The target is an IrrE N-terminal-like domain-containing protein from Bacillales, possibly a single domain of it. Its site comprises an aspartate-rich loop that continues through arginine, asparagine and histidine, together with neighbouring strands and helices.

Target sequence: MPNEIKVGGMIYSVVEKEAVIIDDDRNHAGKCNYTECQIELLSSLNPLRKEQTFFHELTHAILYEAGYMYDEHDEDLVDRFAIVAHQVFKDNWSNDVAVDVTMTYGGEEVSRKVHVTGSRL

The starting binder is an antibody Fv: VH: QVQLVQSGAEVKKPGASVKVSCKASGYPLREAGTHWVRQAPGQGLEWMGETLKRLGFATYNEKFKGKATMTRDTSTSTAYMELSSLRSEDTAVYYCTISVGGKGSGTYWGQGTLVTVSS VL: DIVMTQTPLSLSVTPGQPASISCRSSQSIVSENGITFIEWYLQKPGQSPKLLIYKLSNRFSGVPDRFSGSGSGTGFTLKISRVEAEDVGVYYCFQGLRPPLTFGGGTKLEIK

Predicted structure:
């Protein structure tokens, strides 16, 4: 997980907490705090579930920075959008590109002819 | 009125699995945290883990990781807990609970499901 | 893990008399927002546990006002101002903040 993320003109910090509390309720996986520009993730989630939760809260941040009030965010829309957005990111911006690198000569890295899959945009 | 109704008692042999169901009514399951608690005969209460609000992701007491799997189906308003590789020490009453936050908050309990593991 | 230590392990009370049950947490169970996540439960014989008190001092719906919760720091108390026969059972404290969530060992209340 990143420790921060830019959303429009704002920078949101990303933190893990033992309990994520909204309205005095600790049964939440994540939280987006628009005032402090902070995304909270429940530290006890397994890594993949933490990623899913991050994209859910990032979707809230995107909607907020796009001008939707926080109480106008449809949670079903956010859930569905975030699932697909997470997949789009994994499919297109994965860093498993260890990169077509079979050798390096003359100070230049040759990561060609090889083999990396997944495109970066 | 919130009500949780659990599946009936089960008798299992060591090594088997059991899946306990917990049907919620009177409150949307998606909007509650679901917790599972066990009580061995003559013993106190032990928290096993939870499924969280909305997406229903599970987090577990480390003691039960690999033993318990907690899921839910919001379309049928039913939570599930599966116990694998049962041993005689797993003999207990298993409770589901839902935790409702905010105003009107509270915790509601199912009637419990006795799981007996004996050869 | 947060250990919840209850005292006494049992008590025997004459009907109409007060009772007090203590619970101590090994760590703070106060959230960043100042909410104390302690709950009290009564398990009557043959029944599932029932919530009495949540978030330190709030009575759950339908719980008689003779039950009250209080405390600060790591020390918490459930008080019953006048014990009735229907109050018999095992009382548990519970911290609901820090995983793994944990119960106290229980306090059995009996009528003399």
């Amino acid at each position: 997980m990143p420790n921060e993320i830019k959303v429009g003109g704002m920078i949101y910090s990303v933190v893990e907490k033992e309990a994520v509390i909204i309205d005095d309720d600790r049964n939440h996986a994540g939280k987006c705090n628009y005032t402090e520009c902070q995304i909270e993730l429940l530290s006890s989630l397994n890594p993949l579930r933490k990623e899913q939760t991050f994209f859910h809260e990032l979707t809230h941040a995107i909607l907020y920075e796009a001008g939707y009030m926080y109480d106008e965010h449809d949670e079903d829309l956010v859930d569905r959008f975030a699932i697909v957005a997470h997949q789009v990111f994994k499919d297109n911006w994965s860093n498993d590109v260890a990169v077509d690198v079979t050798m390096t000569y003359g100070g230049e890295e040759v990561s060609r002819k090889v083999h990396v899959t997944g495109s970066r945009l | 009125q919130v009500q949780l109704v659990q599946s009936g008692a089960e008798v299992k042999k060591p090594g088997a699995s059991v899946k306990v169901s917990c049907k919620a009514s009177g409150y949307p399951l998606r909007e509650a945290g679901t917790h599972w608690v066990r009580q061995a005969p003559g013993q106190g209460l032990e928290w096993m883990g939870e499924t969280l609000k909305r997406l229903g992701f599970a987090t577990y007491n480390e003691k039960f990781k690999g033993k318990a799997t907690m899921t839910r189906d919001t379309s049928t308003s039913t939570a599930y807990m599966e116990l694998s590789s049962l041993r005689s020490e797993d003999t207990a009453v298993y409770y589901c609970t839902i935790s409702v936050g905010g105003k009107g908050s509270g915790t509601y309990w199912g009637q419990g499901t006795l799981v007996t593991v004996s050869s | 893990d947060i250990v919840m230590t209850q005292t006494p392990l049992s008590l025997s009370v004459t009907p109409g008399q007060p009772a007090s049950i203590s619970c101590r947490s090994s760590q703070s169970i106060v959230s960043e927002n100042g909410i104390t996540f302690i709950e009290w439960y009564l398990q009557k014989p043959g029944q599932s546990p029932k919530l009495l008190i949540y978030k330190l001092s709030n009575r759950f719906s339908g719980v008689p006002d003779r039950f009250s919760g209080s405390g600060s720091g790591t020390g918490f108390t459930l008080k019953i101002s006048r014990v009735e026969a229907e109050d018999v059972g095992v009382y548990y404290c519970f911290q609901g903040l820090r995983p793994p969530l944990t119960f106290g060992g229980g306090t059995k209340l009996e009528i003399k």

All structures and effects on binding described here are computed, not measured. Numbering is sequential along each chain, and residues given without a heavy-chain or light-chain label belong to the target. Each round mutates the incumbent, the best design so far.

The first round introduces heavy-chain L52F in CDR-H2, where leucine rests against target N27, H28, A29 and L42. Predicted affinity is maintained, and the starting design remains the incumbent. Phenylalanine meets the same residues, suggesting that this patch accepts either hydrophobic side chain.

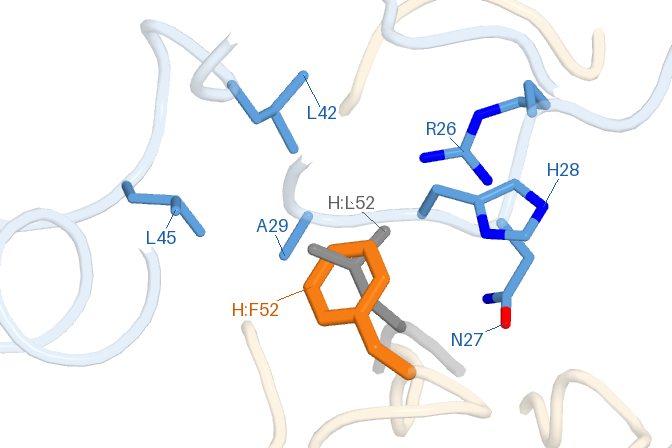
Heavy-chain L52F, with the old side chain gray, the new one orange, and target residues including N27, H28, A29 and L42 blue. The close-ups each come from a single predicted structure, whose polar contacts are dashed; some don't hold up in repeat predictions, and the text doesn't count them.

Heavy-chain R30K alters a CDR-H1 arginine that forms a salt bridge with target D79. The variant is expected to track the incumbent closely and is not retained. Lysine only grazes D76 and D79, so the original bridge seems dispensable.

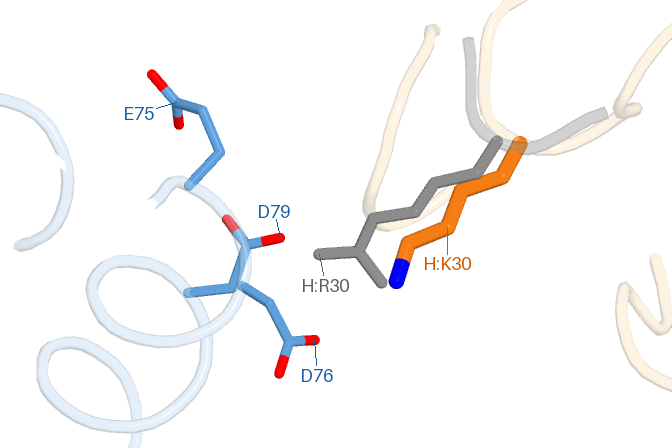
Heavy-chain R30K with target E75, D76 and D79.

Heavy-chain G33H adds a side chain in CDR-H1 where glycine lies at the edge of target N27. Scoring places it far below the incumbent. No reliable binding geometry emerges; the ring may lack room beside the loop.

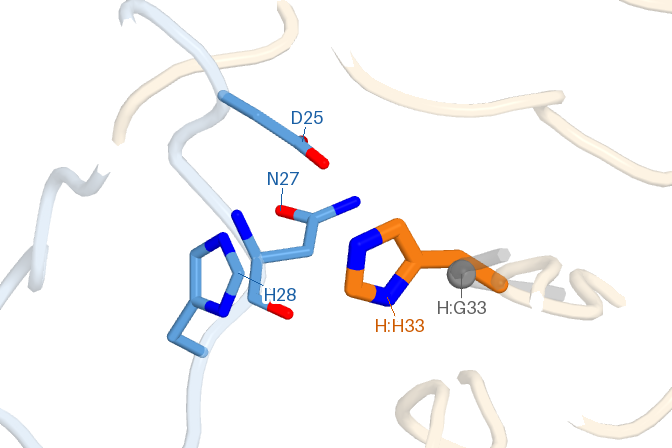
Heavy-chain G33H with target D25, N27 and H28.

Heavy-chain L52S/S99T changes the leucine over target N27 to A29 and a CDR-H3 serine hydrogen-bonded to N27. The pair weakens predicted binding, and the complex cannot be modelled with confidence. Lost hydrophobic contact or crowding by threonine's methyl group could be responsible.

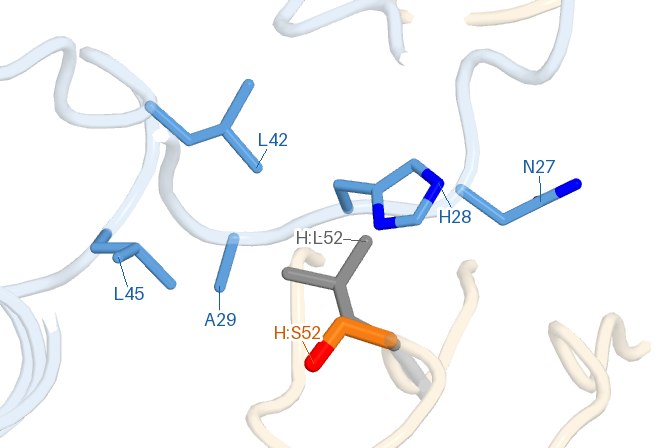
Heavy-chain L52S with target N27, H28, A29 and L42.

Heavy-chain L55K/F57W/G102N replaces a CDR-H2 leucine against target D79, a nearby phenylalanine against L45, R49 and Q52, and a CDR-H3 glycine sharing a backbone hydrogen bond with D23. The combination is predicted to be neutral and is set aside. Lysine pairs with D79, tryptophan additionally reaches A29, and asparagine lies against D24. Backbone hydrogen bonds to D23 and N27 disappear, perhaps offsetting these gains.

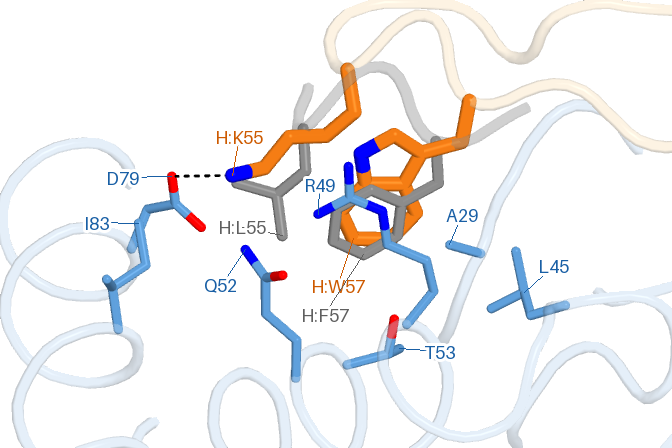
Heavy-chain L55K/F57W with target A29, L45, R49, Q52 and D79.

Heavy-chain L52W/T59M enlarges the leucine facing the target loop and a CDR-H2 threonine touching S44 and L45. Versus the incumbent, this variant is predicted to be much the weaker binder. Its placement is uncertain, and excess bulk at either position is a possible cause.

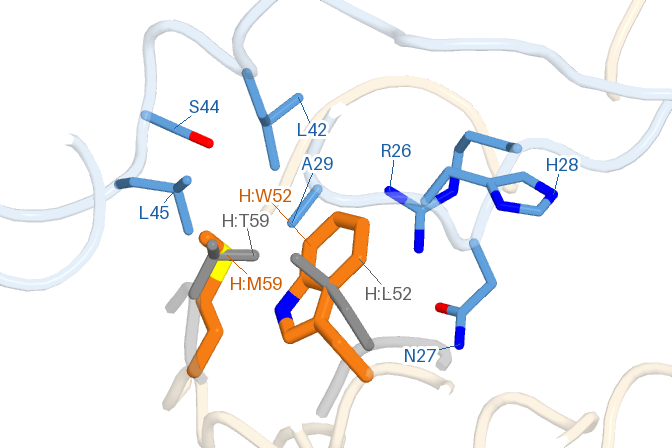
Heavy-chain L52W/T59M with target N27, H28, L42, S44 and L45.

Heavy-chain G33L comes with light-chain L97Q in CDR-L3; the glycine skims target N27, and the original leucine skims E18, A19, I21 and R26. Predicted affinity decreases. Neither replacement makes much contact, while heavy-chain H35 and K53 lose hydrogen bonds to N27, although heavy-chain E50 gains one. As with histidine, bulk at heavy-chain position 33 may disturb the loop's fit, but that effect is not isolated here.

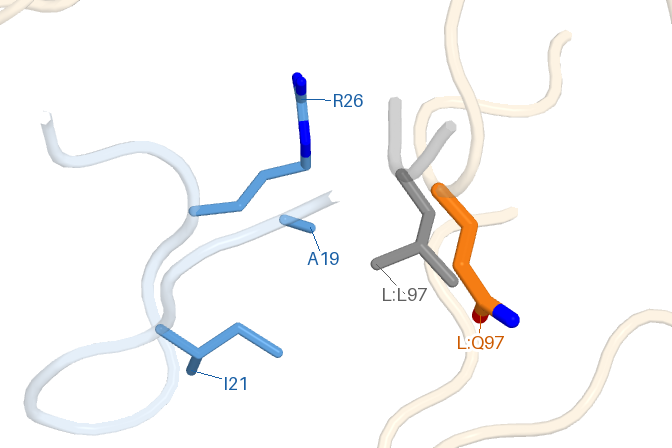
Light-chain L97Q with target A19, I21 and R26.

Heavy-chain R54L removes the charge of a CDR-H2 residue lying against target E75. With it, the binder is expected to match the incumbent, which stays in place. Leucine also touches E75, suggesting that the charge is not required.

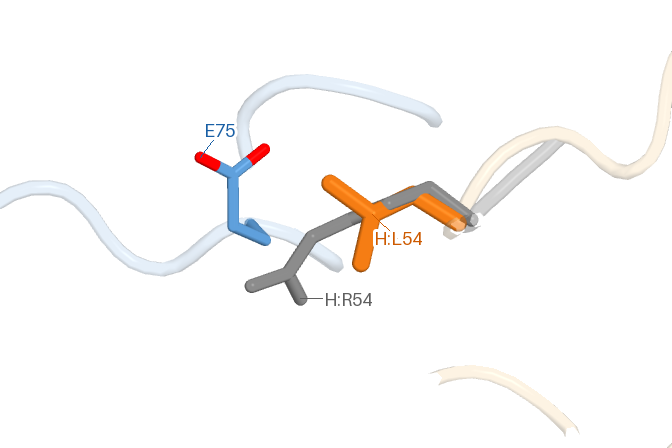
Heavy-chain R54L with target E75.

Heavy-chain L52F/L55Q is combined with light-chain S31A in CDR-L1. The leucines contact the target loop and D79 respectively, and the serine brushes I21. Scoring places this variant above the incumbent, which it replaces. Phenylalanine extends to L45, glutamine hydrogen-bonds to T53 while touching H56 and D79, and alanine remains peripheral. Heavy-chain R30 also gains a salt bridge to D76. Glutamine plausibly suits this polar helical surface, and phenylalanine alone is neutral, but no single mutation can be credited.

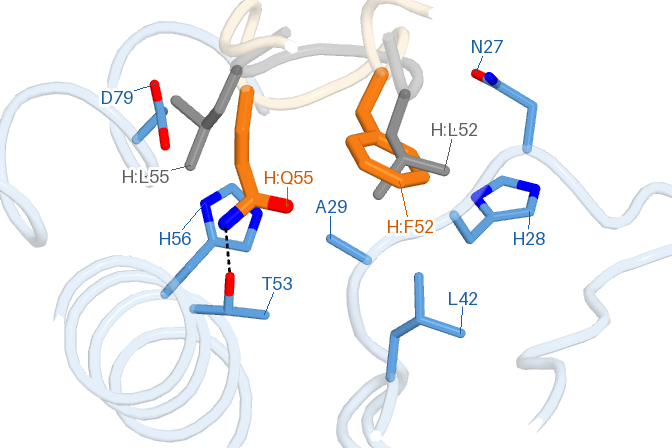
Heavy-chain L52F/L55Q with target N27, L42, T53, H56 and D79.

Heavy-chain R30V and light-chain F37V replace the arginine now paired with target D76 and a CDR-L1 ring against I21 and R26. Together they greatly weaken predicted binding, leaving no dependable model of the complex. Valine offers neither the charge nor the broad aromatic surface, and either loss could matter.

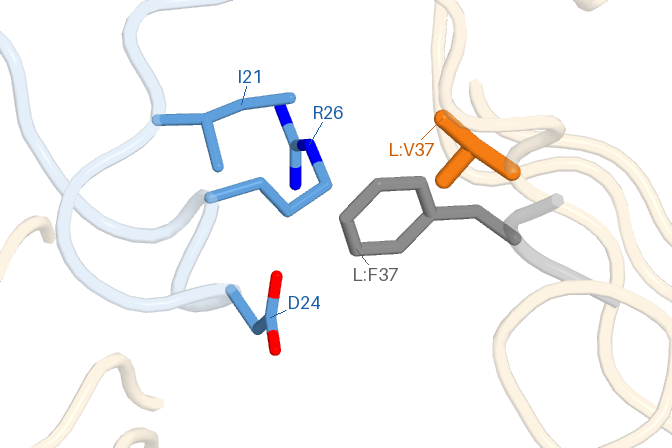
Light-chain F37V with target I21, D24 and R26.

Heavy-chain R54S shortens an arginine that, in this incumbent, forms salt bridges with target E57 and E75 and a hydrogen bond to the G30 backbone. The mutation is computed to be neutral and is not kept. Serine scarcely reaches E75 and D79, so the contacts do not explain the tolerance. The cost of desolvating arginine may cancel much of what its interactions provide.

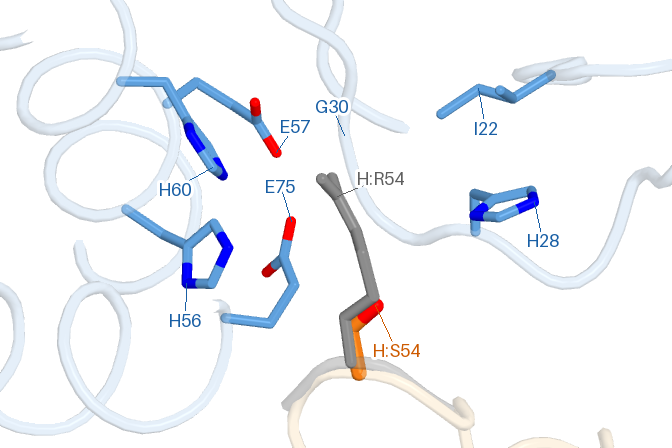
Heavy-chain R54S with target G30, H56, E57, H60 and E75.

Light-chain P99L replaces a CDR-L3 proline in marginal contact with target R26 and S44. The variant is predicted to be the stronger binder and becomes the incumbent. Leucine only brushes these residues and L42, while heavy-chain K53 trades packing against N27 and H28 for a hydrogen bond to the N27 backbone. The benefit may be indirect, with removal of proline's constraint letting the interface settle differently.

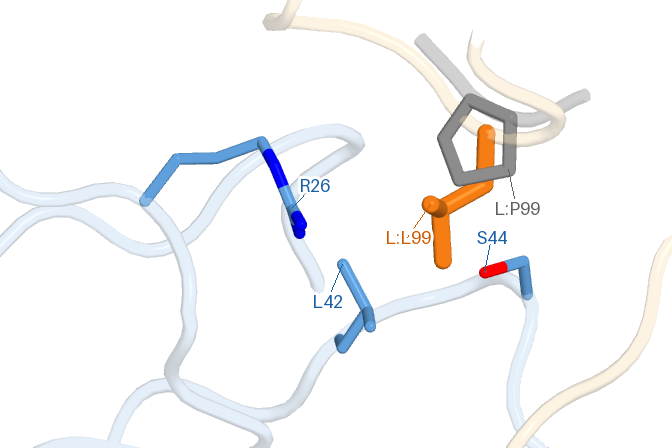
Light-chain P99L with target R26, L42 and S44.

Heavy-chain G102D and light-chain I35V alter a glycine now just grazing target D23 and a CDR-L1 isoleucine against D24. Predicted affinity increases, and both are carried forward. Valine withdraws from D24, light-chain F37 gains contact with it, and light-chain K55 exchanges a hydrogen bond to its backbone for a salt bridge. The new aspartate also lies against D24 despite their like charges. The rearrangement may outweigh that repulsion, though the two mutations are not separated.

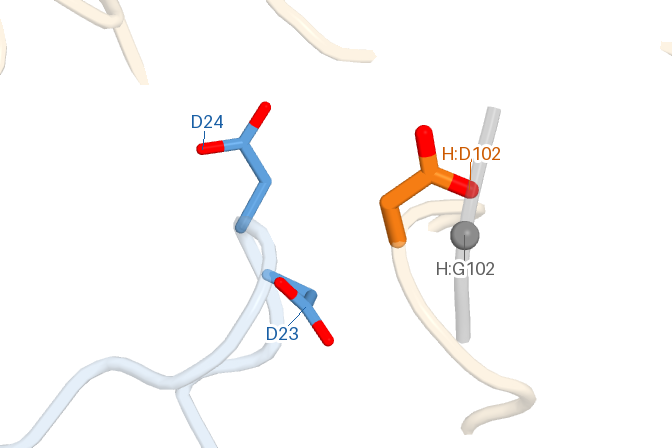
Heavy-chain G102D with target D23 and D24.

Heavy-chain H35R/F52W changes a CDR-H1 histidine at the fringe of target R26 and the phenylalanine covering N27, H28, A29 and L42. With both included, the binder is expected to underperform the incumbent by a wide margin. Arginine brings positive charge close to R26; tryptophan keeps the old contacts, but heavy-chain K53 loses its hydrogen bonds to N27. Repulsion and crowding are both plausible causes.

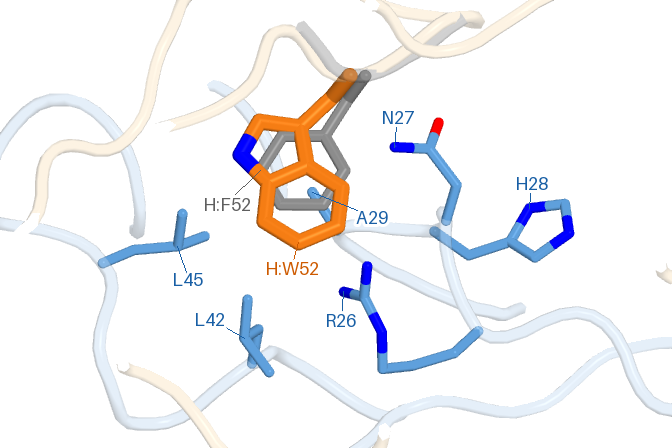
Heavy-chain F52W with target R26, N27, H28, A29 and L42.

Heavy-chain E50D/G101K accompanies light-chain G96S. The CDR-H2 glutamate pairs with target R26 and hydrogen-bonds to N27, the CDR-H3 glycine skirts D24 and D25, and the CDR-L3 glycine bonds to R26 through its backbone. Scoring puts the variant far below the incumbent. Aspartate and serine preserve those bonds and lysine hardly reaches D25, but heavy-chain K53 and R54 lose hydrogen bonds to N27 and G30 respectively. A shorter acid or added bulk at either glycine may shift CDR-H2 against the target.

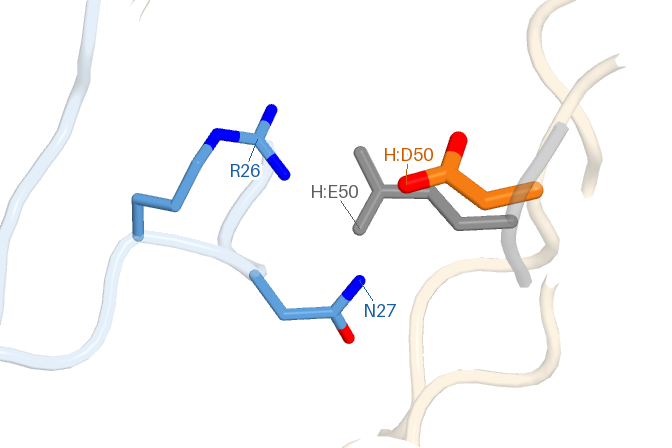
Heavy-chain E50D with target R26 and N27.

The best design overall carries heavy-chain L52F/L55Q/G102D and light-chain S31A/I35V/P99L. Its interface is modelled with confidence, and it is predicted to bind far better than the starting Fv.

Final sequence: VH: QVQLVQSGAEVKKPGASVKVSCKASGYPLREAGTHWVRQAPGQGLEWMGETFKRQGFATYNEKFKGKATMTRDTSTSTAYMELSSLRSEDTAVYYCTISVGDKGSGTYWGQGTLVTVSS VL: DIVMTQTPLSLSVTPGQPASISCRSSQSIVAENGVTFIEWYLQKPGQSPKLLIYKLSNRFSGVPDRFSGSGSGTGFTLKISRVEAEDVGVYYCFQGLRLPLTFGGGTKLEIK

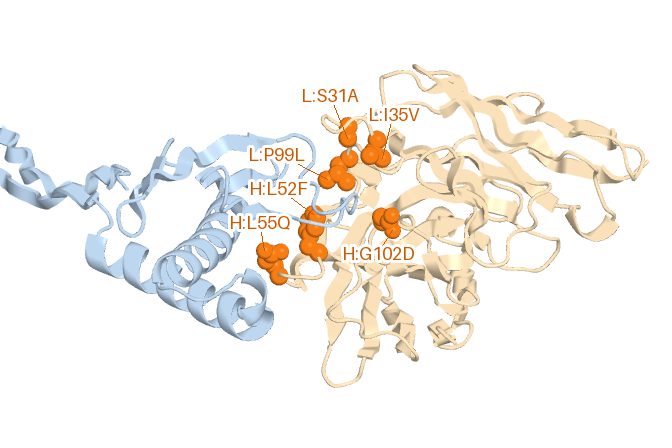
The final complex, with the target pale blue, the binder pale orange, and side chains that differ from the start as orange spheres.

The predictions favor a binder that closely surrounds the target loop from D24 to A29. Target R26 is held by an acid at heavy-chain E50, the backbone of light-chain G96 and the hydrophobic light-chain L101. Lysines at heavy-chain 53 and light-chain 55 pair with D25 and D24, while the aromatic light-chain F37 covers I21 and D24. Heavy-chain position 52 suits leucine or phenylalanine, and light-chain position 99 favors leucine over proline. Glutamine at heavy-chain 55, aspartate at heavy-chain 102 and the smaller residues at light-chain 31 and 35 are supported only in combination. Heavy-chain R54 is replaceable despite its many contacts.

The predictions argue against bulk at heavy-chain G33. With less certainty, because the mutations come in groups, they also disfavor serine or tryptophan at heavy-chain 52, positive charge beside target R26, valines replacing heavy-chain R30 and light-chain F37, and shortening heavy-chain E50 while enlarging the glycines that border the target loop.